User: The target is an archaeal protein-L-isoaspartate O-methyltransferase.

Target sequence: MRSNLDLIAHLFDAGYADARIAEAMRKVDRAQFVPASLTPNAYIDSPLPIGHGQTISAPGVVALMSKLLDVKAGMTVLEIGSGSGYQAAILAELVGKRGKIITIERIEWLSAAAKSNCERAGYKNIEFIHGDGSKGYAKNAPYSRIIVTAAAREVPKALTAQLAEGGKLVIPVGQPYRQDLLVIDKLAGGVLKTERSIPVVFVPLIEGY

Starting antibody Fv: VH: EVQLVESGGGLVQPGGSLRLSCAASGFNIRNFSIHWVRQAPGKGLEWVGLIFLKKGEIIYDPKFQDRATISADNSKNTAYLQMNSLRAEDTAVYYCARNNLSALAYWGQGTLVTVSS VL: DIQMTQSPSSLSASVGDRVTITCRASRDISDYLNWYQQKPGKAPKVLIYYTDILYEGVPSRFSGSGSGTDYTLTISSLQPEDFATYYCLQNEENPLTFGQGTKVEIK

Predicted starting complex, target first:
Amino acid sequence: MRSNLDLIAHLFDAGYADARIAEAMRKVDRAQFVPASLTPNAYIDSPLPIGHGQTISAPGVVALMSKLLDVKAGMTVLEIGSGSGYQAAILAELVGKRGKIITIERIEWLSAAAKSNCERAGYKNIEFIHGDGSKGYAKNAPYSRIIVTAAAREVPKALTAQLAEGGKLVIPVGQPYRQDLLVIDKLAGGVLKTERSIPVVFVPLIEGY
Amino acid sequence: EVQLVESGGGLVQPGGSLRLSCAASGFNIRNFSIHWVRQAPGKGLEWVGLIFLKKGEIIYDPKFQDRATISADNSKNTAYLQMNSLRAEDTAVYYCARNNLSALAYWGQGTLVTVSS
Amino acid sequence: DIQMTQSPSSLSASVGDRVTITCRASRDISDYLNWYQQKPGKAPKVLIYYTDILYEGVPSRFSGSGSGTDYTLTISSLQPEDFATYYCLQNEENPLTFGQGTKVEIK
Repeated sequence: MRSNLDLIAHLFDAGYADARIAEAMRKVDRAQFVPASLTPNAYIDSPLPIGHGQTISAPGVVALMSKLLDVKAGMTVLEIGSGSGYQAAILAELVGKRGKIITIERIEWLSAAAKSNCERAGYKNIEFIHGDGSKGYAKNAPYSRIIVTAAAREVPKALTAQLAEGGKLVIPVGQPYRQDLLVIDKLAGGVLKTERSIPVVFVPLIEGY
Repeated sequence: EVQLVESGGGLVQPGGSLRLSCAASGFNIRNFSIHWVRQAPGKGLEWVGLIFLKKGEIIYDPKFQDRATISADNSKNTAYLQMNSLRAEDTAVYYCARNNLSALAYWGQGTLVTVSS
Repeated sequence: DIQMTQSPSSLSASVGDRVTITCRASRDISDYLNWYQQKPGKAPKVLIYYTDILYEGVPSRFSGSGSGTDYTLTISSLQPEDFATYYCLQNEENPLTFGQGTKVEIK
């Protein structure tokens, strides 16, 4: 793909993005979230390195996770693993100005970079937290939606606890670099319902190296 | 600021009916499950059921399903428990509670129902 | 339905004692277990959720542990305000079910 529009058309035709996700992604230019040296590759449906062993997720994975998460306008959404800020910016478009994104990144320089990228793109409804994402962020709980963009060995208890009743959690779970994407609904009474979606490959969610 | 207040308890004859109210303040009852829990004198806690308006869900313990009706009026921010065909063993303090963080975190102080001739 | 069995039904203890209360589920409840404290004439108060996470404002002398079907509430050094009845509750599935309670008495 040579442009953001070409990438989005591909994702829509492949079924990873619906119309609403495609419109949000049209407003978020992926080239603004990759290193300048990788701008020629920004619109390839592949993960790209962003430094220190970290990657920006493949656009198809970002679109699919956004679709599965089923974000509505006005929601408060927790993201674990800010990365470059690309997913956070797309979520910010989906929740709109009345909604809020809280994103947690363990790696300080990456959190600062994500913040810079999102601020430069004009997003004012994203709060960046440097910290251990496996414990969530209880201060703003409960969350209507939670998304984890790093691999976990199991679903962290703190995240399911902080999920609102009627909410959804999308998380890759499994061995490092070999996970299934889980969709977890929290039903009335705090009862959880888990569905598997597709195999994925993510960088491990780190709980205190 | 979150508060739940039960009312509507009292003395009722066997075979009678009673409707209990749970008036909520500090939150919108549509967005949280509201649970009914009872406790007979000197006995343990017993879960009766819940209502979750956001999803249109009402769930009962099977022991009560044929005699209990849980409902709510969102315009009054109030949940209700209707109990029918009351027996002596239904004598209890009835609590309403709100879920938070997958626990029953907020409780009212309860309303006593006495079933006696 | 999942049945919850607490033991002991009651116990006597002194201030400063370590107290342990157990709860057994009839099936694996995957750590979806809460602990509540209730004093006479009062509504229950949540202490612990998800087996081992203290609810905000609960003193650190309370702790929870366990997995599968077997769960434990521990009070490391009993205080005068801890004389109460304690209940476990499973929320793995509806209907939610309580244990029958454990009364902790002075002495």

Model: Every structure and outcome here comes from a model's prediction of the interface, and nothing is measured in the lab.

User: Numbering each chain sequentially, what happens on changing heavy-chain asparagine 99 to arginine?

Model: By the model, this variant is far less likely to bind. Heavy Asn99, in CDR-H3, rests against the target's Glu165, and with arginine there the antibody has no reliable placement on the target. A positive charge beside a glutamate looks attractive, but arginine is also much longer and may not fit. The starting design remains the parent sequence.

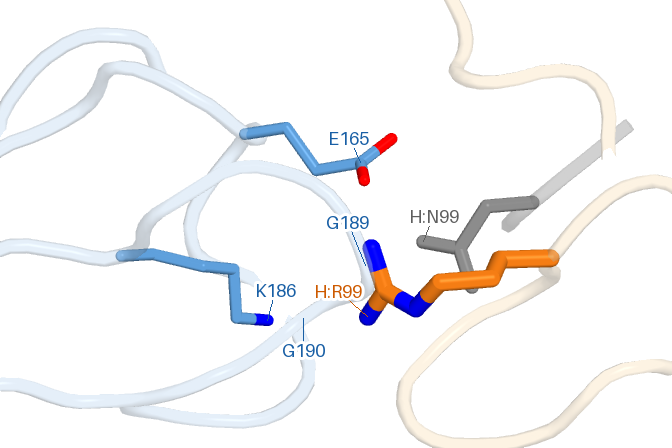
Heavy asparagine 99 to arginine beside target Glu165, Lys186, Gly189 and Gly190, with the old side chain gray, the new one orange and the target blue. These views use one predicted model apiece and draw its polar contacts as dashes; only those that persist from model to model count as bonds in the text.

User: What about heavy serine 33 to alanine?

Model: Binding becomes much less likely in the prediction, so the mutation is dropped. Heavy Ser33, in CDR-H1, hydrogen bonds to the target's Glu165 through both its backbone and its side chain. Alanine removes only the hydroxyl, yet the model can no longer settle on a complex. That suggests the hydroxyl is an anchor.

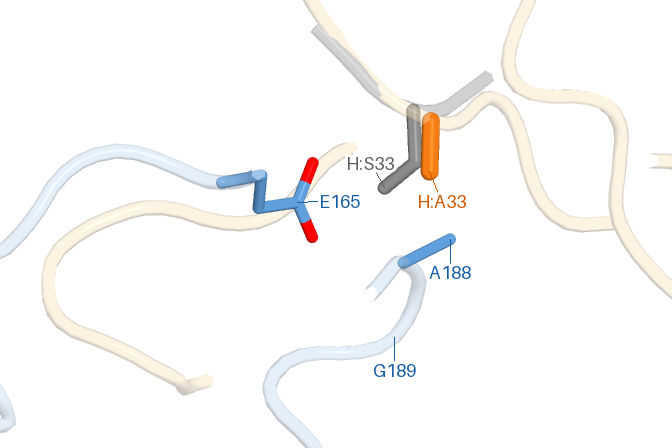
Heavy serine 33 to alanine, with target Glu165, Ala188 and Gly189.

User: How does light-chain tyrosine 32 to histidine fare?

Model: The model finds it far more likely to bind, and light His32 enters the parent sequence. This CDR-L1 position lies against the target's Leu192, on a strand, with either residue. The smaller ring may sit there more comfortably, but the unchanged contact doesn't explain so large a gain.

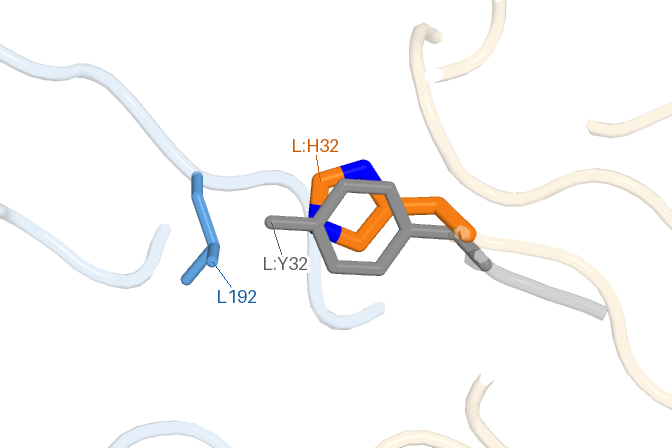
Light tyrosine 32 to histidine, with target Leu192.

User: And heavy leucine 101 to tyrosine?

Model: This variant is more likely to bind, by the model, so heavy Tyr101 is carried forward too. Both side chains reach from CDR-H3 to Ala161 and Gln162 on a target helix. A flat ring may cover that surface a little better, though it finds no new partner.

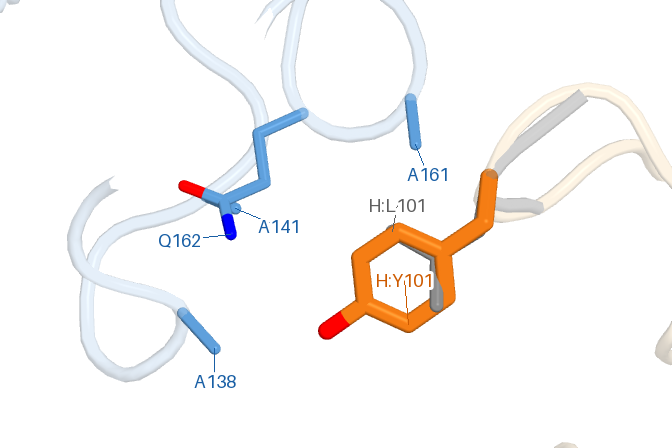
Heavy leucine 101 to tyrosine, with target Ala138, Ala141, Ala161 and Gln162.

User: What does the neighboring mutation, heavy serine 102 to tyrosine, do?

Model: It leaves the antibody far less likely to bind in the model. Heavy Ser102 hydrogen bonds to the target's Lys186, whereas the tyrosine variant yields no trustworthy arrangement of the two proteins. Tyrosine also has a hydroxyl, but holds it at the far end of a bulky ring, probably too far out for a spot that suits serine. The parent sequence keeps Ser102.

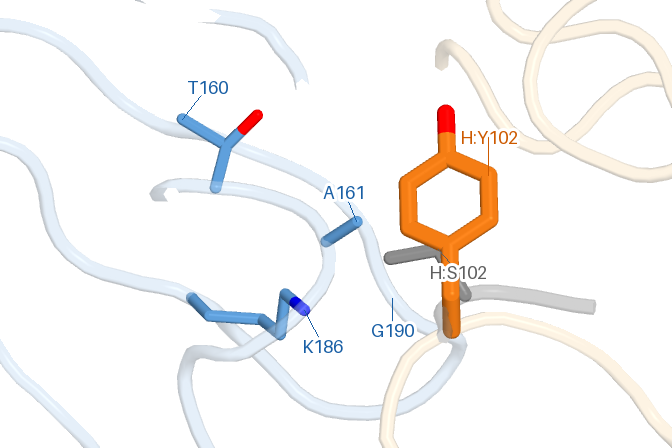
Heavy serine 102 to tyrosine, with target Thr160, Ala161, Lys186 and Gly190.

User: What about light asparagine 91 to histidine?

Model: The predicted chance of binding is about the same. Light Asn91, in CDR-L3, hydrogen bonds to the backbone of the target's Gly189, and histidine bonds to the backbone of Gly190 instead. One bond replaces another, which may be why the exchange is even. Asn91 stays.

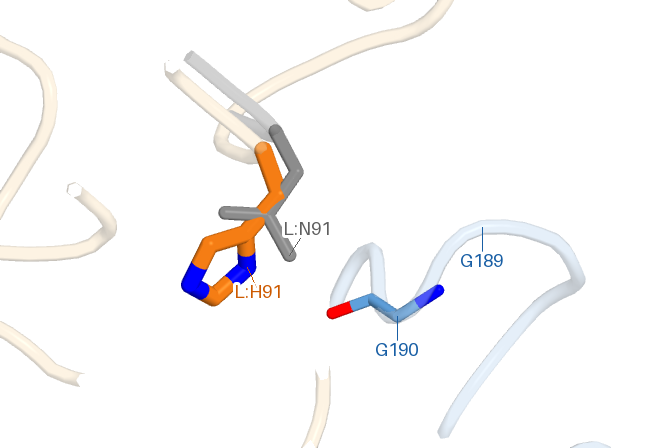
Light asparagine 91 to histidine, with target Gly189 and Gly190.

User: Suppose heavy asparagine 99 goes to leucine?

Model: The model rates that variant more likely to bind, and it becomes the parent sequence. Heavy Leu99 keeps the contact with the target's Glu165 and also nestles against Gly189. Hydrogen bonds appear nearby as well, from heavy Ser33 to the backbone of Gly189 and from the backbone of heavy Tyr101 to the target's Lys186.

Leucine is close to asparagine in size but nonpolar, so it can lie against a glycine or the carbon stem of a glutamate. Taken with the arginine result, this suggests a snug space that rewards moderate size and packing over a complementary charge.

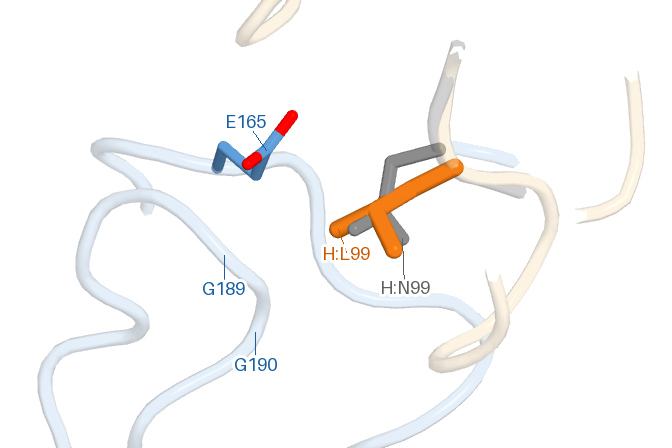
Heavy asparagine 99 to leucine, with target Glu165, Gly189 and Gly190.

User: What comes of light glutamate 93 to arginine?

Model: By the model, it is neither more nor less likely to bind. Light Glu93, in CDR-L3, only grazes the target's Val191, and so does arginine. Even reversing the charge makes little difference, presumably because the side chain is at the edge of the interface. The mutation is not kept.

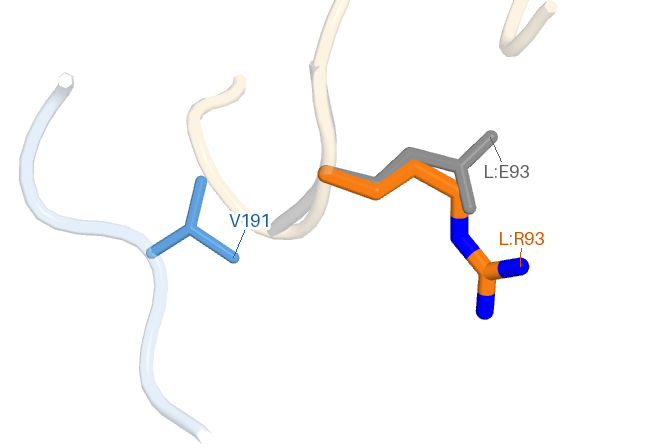
Light glutamate 93 to arginine, with target Val191.

User: And light glutamate 93 to valine?

Model: Binding is again about as likely as for the parent sequence, in the model's view. Valine could pair with the nonpolar Val191 of the target, but it too only brushes it. Light His32 also loses its contact with the target's Leu192, at no evident cost. Negative, positive and nonpolar side chains all seem acceptable at light 93, and glutamate stays.

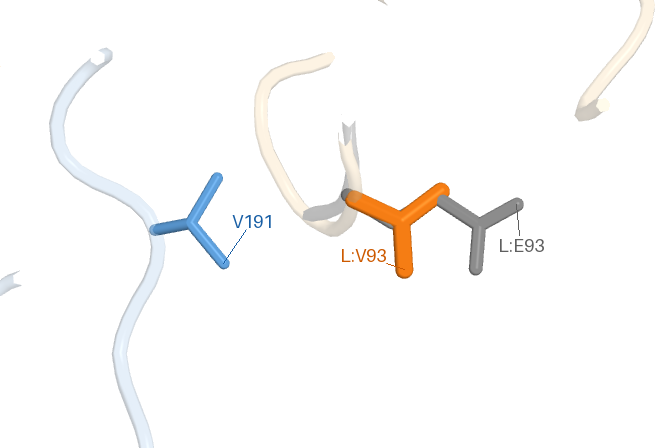
Light glutamate 93 to valine, with target Val191.

User: How about heavy phenylalanine 52 to proline?

Model: That variant is predicted to be far less likely to bind and is set aside. Heavy Phe52, in CDR-H2, spreads its ring across the target's Glu165, Gly166 and Ala188. Proline just skims Glu165 and Ala188 and misses Gly166. Heavy Leu53 comes into contact with Glu165, but heavy Ser33 loses its backbone hydrogen bond to Glu165 and its bond to Gly189. The missing ring is a plausible cause, and proline's rigid backbone may add to it.

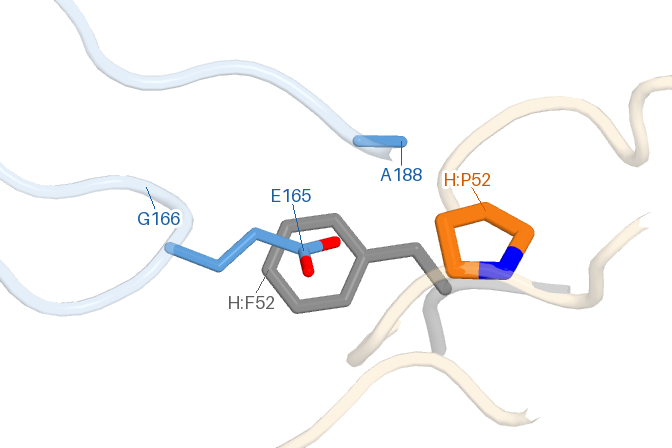
Heavy phenylalanine 52 to proline, with target Glu165, Gly166 and Ala188.

User: What if heavy phenylalanine 52 goes to asparagine?

Model: The modelled likelihood of binding falls steeply here too, so Phe52 stays. Asparagine makes only faint contact with the target's Glu165 and Ala188, and heavy Ser33 again loses its bond to Gly189. Since asparagine lacks proline's backbone constraint, the common factor appears to be the loss of a broad nonpolar face. Glycine and alanine leave a shallow surface that a ring covers well, and that fit may also help hold Ser33 in place.

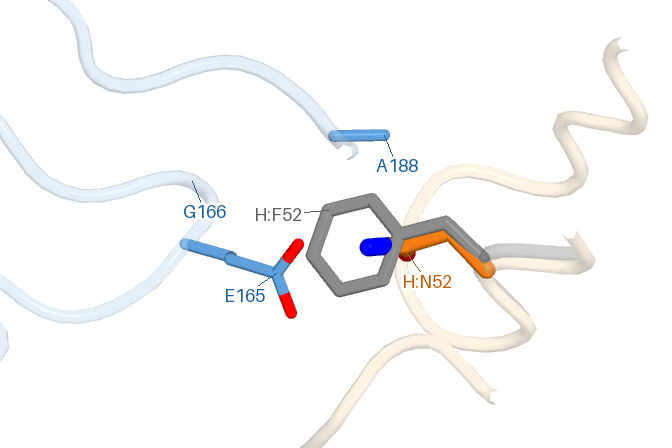
Heavy phenylalanine 52 to asparagine, with target Glu165, Gly166 and Ala188.

User: What happens on returning heavy tyrosine 101 to leucine?

Model: The model sees it as about equally likely to bind. Leucine still touches the target's Ala161, but gives up the Gln162 contact and the backbone hydrogen bond to Lys186. Tyrosine's earlier advantage came with Asn99 in the heavy chain, so it may matter less beside Leu99, though the contacts don't show why. The parent sequence retains Tyr101.

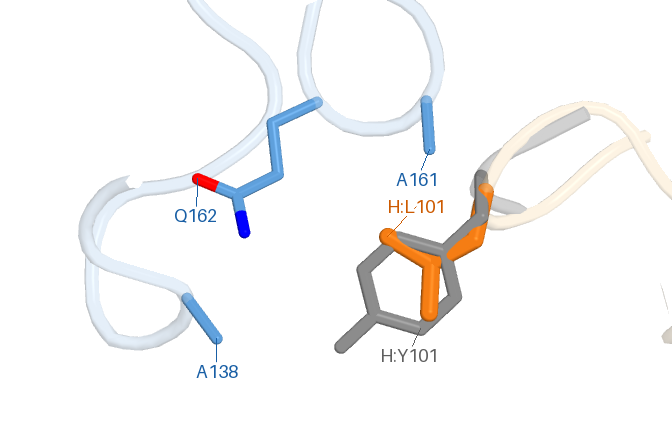
Heavy tyrosine 101 to leucine, with target Ala138, Ala161 and Gln162.

User: And heavy phenylalanine 32 to tyrosine?

Model: There is no real change in how likely it is to bind, by the model. Either ring in this CDR-H1 position leans on Pro142 in a target loop, a common pairing of aromatic residue and proline. The added hydroxyl picks up no hydrogen bond to the target, and heavy Phe32 is kept.

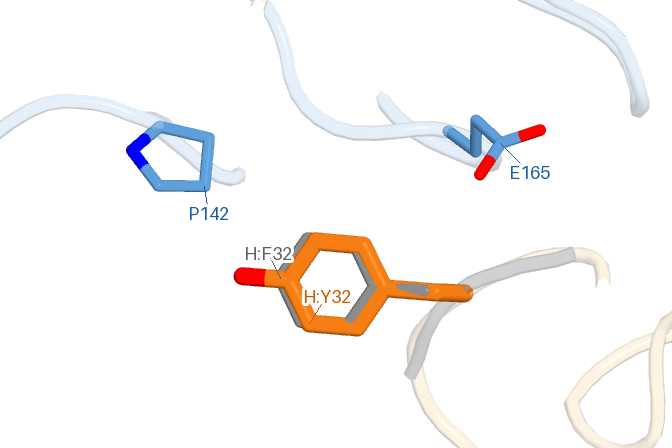
Heavy phenylalanine 32 to tyrosine, with target Pro142 and Glu165.

User: What about light leucine 96 to alanine?

Model: Predicted binding is roughly as likely as before. Light Leu96, in CDR-L3, has only glancing contact with the target's Gly189 and Val191, and alanine has no lasting contact at all. The backbone bond from heavy Tyr101 to the target's Lys186 also disappears, a second sign that it is dispensable. Leu96 stays in the parent sequence.

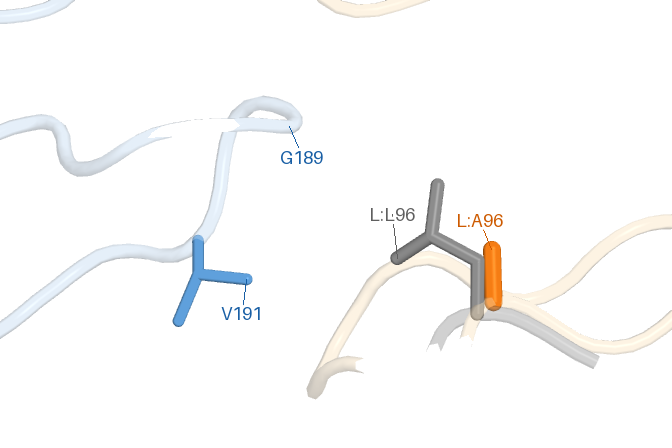
Light leucine 96 to alanine, with target Gly189 and Val191.

User: Which design is best overall, and what does this target want from a binder?

Model: The best carries light tyrosine 32 to histidine, heavy leucine 101 to tyrosine and heavy asparagine 99 to leucine. The model is confident of its interface and finds it far more likely to bind than the starting design.

Final sequence: VH: EVQLVESGGGLVQPGGSLRLSCAASGFNIRNFSIHWVRQAPGKGLEWVGLIFLKKGEIIYDPKFQDRATISADNSKNTAYLQMNSLRAEDTAVYYCARLNYSALAYWGQGTLVTVSS VL: DIQMTQSPSSLSASVGDRVTITCRASRDISDHLNWYQQKPGKAPKVLIYYTDILYEGVPSRFSGSGSGTDYTLTISSLQPEDFATYYCLQNEENPLTFGQGTKVEIK

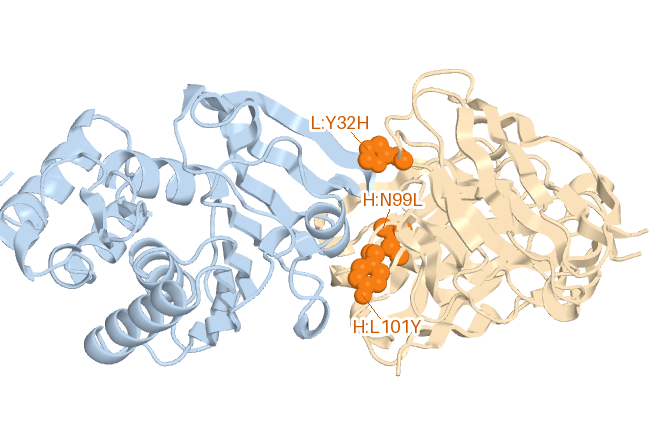
The whole final complex, with the target pale blue, the antibody pale orange and the side chains that differ from the start as orange spheres.

The predictions favor a close fit around the target's Glu165, Gly166, Lys186, Ala188 and Gly189. They call for small hydroxyl side chains at heavy 33 and 102 to bond with Glu165 and Lys186, a broad ring at heavy 52, and a medium nonpolar residue at heavy 99. Histidine is strongly preferred to tyrosine at light 32, near Leu192, for reasons the contacts leave open. Heavy 101 takes tyrosine or, alongside Leu99, leucine.

In the modelled complex, light Asp31 and Asp52 also form salt bridges with the target's Lys157, light Tyr50 lies along the helix from Lys157 to Ala161, and light Asn94 bonds to the backbone of Ala188. No variant changes these, so their importance is untested. Heavy 32 and light 91, 93 and 96 tolerate the substitutions tried, without gain.

What the predictions advise against is removing the hydroxyl at heavy 33, trading the ring at heavy 52 for a small residue, or placing a long charged side chain at heavy 99 or a bulky one at heavy 102.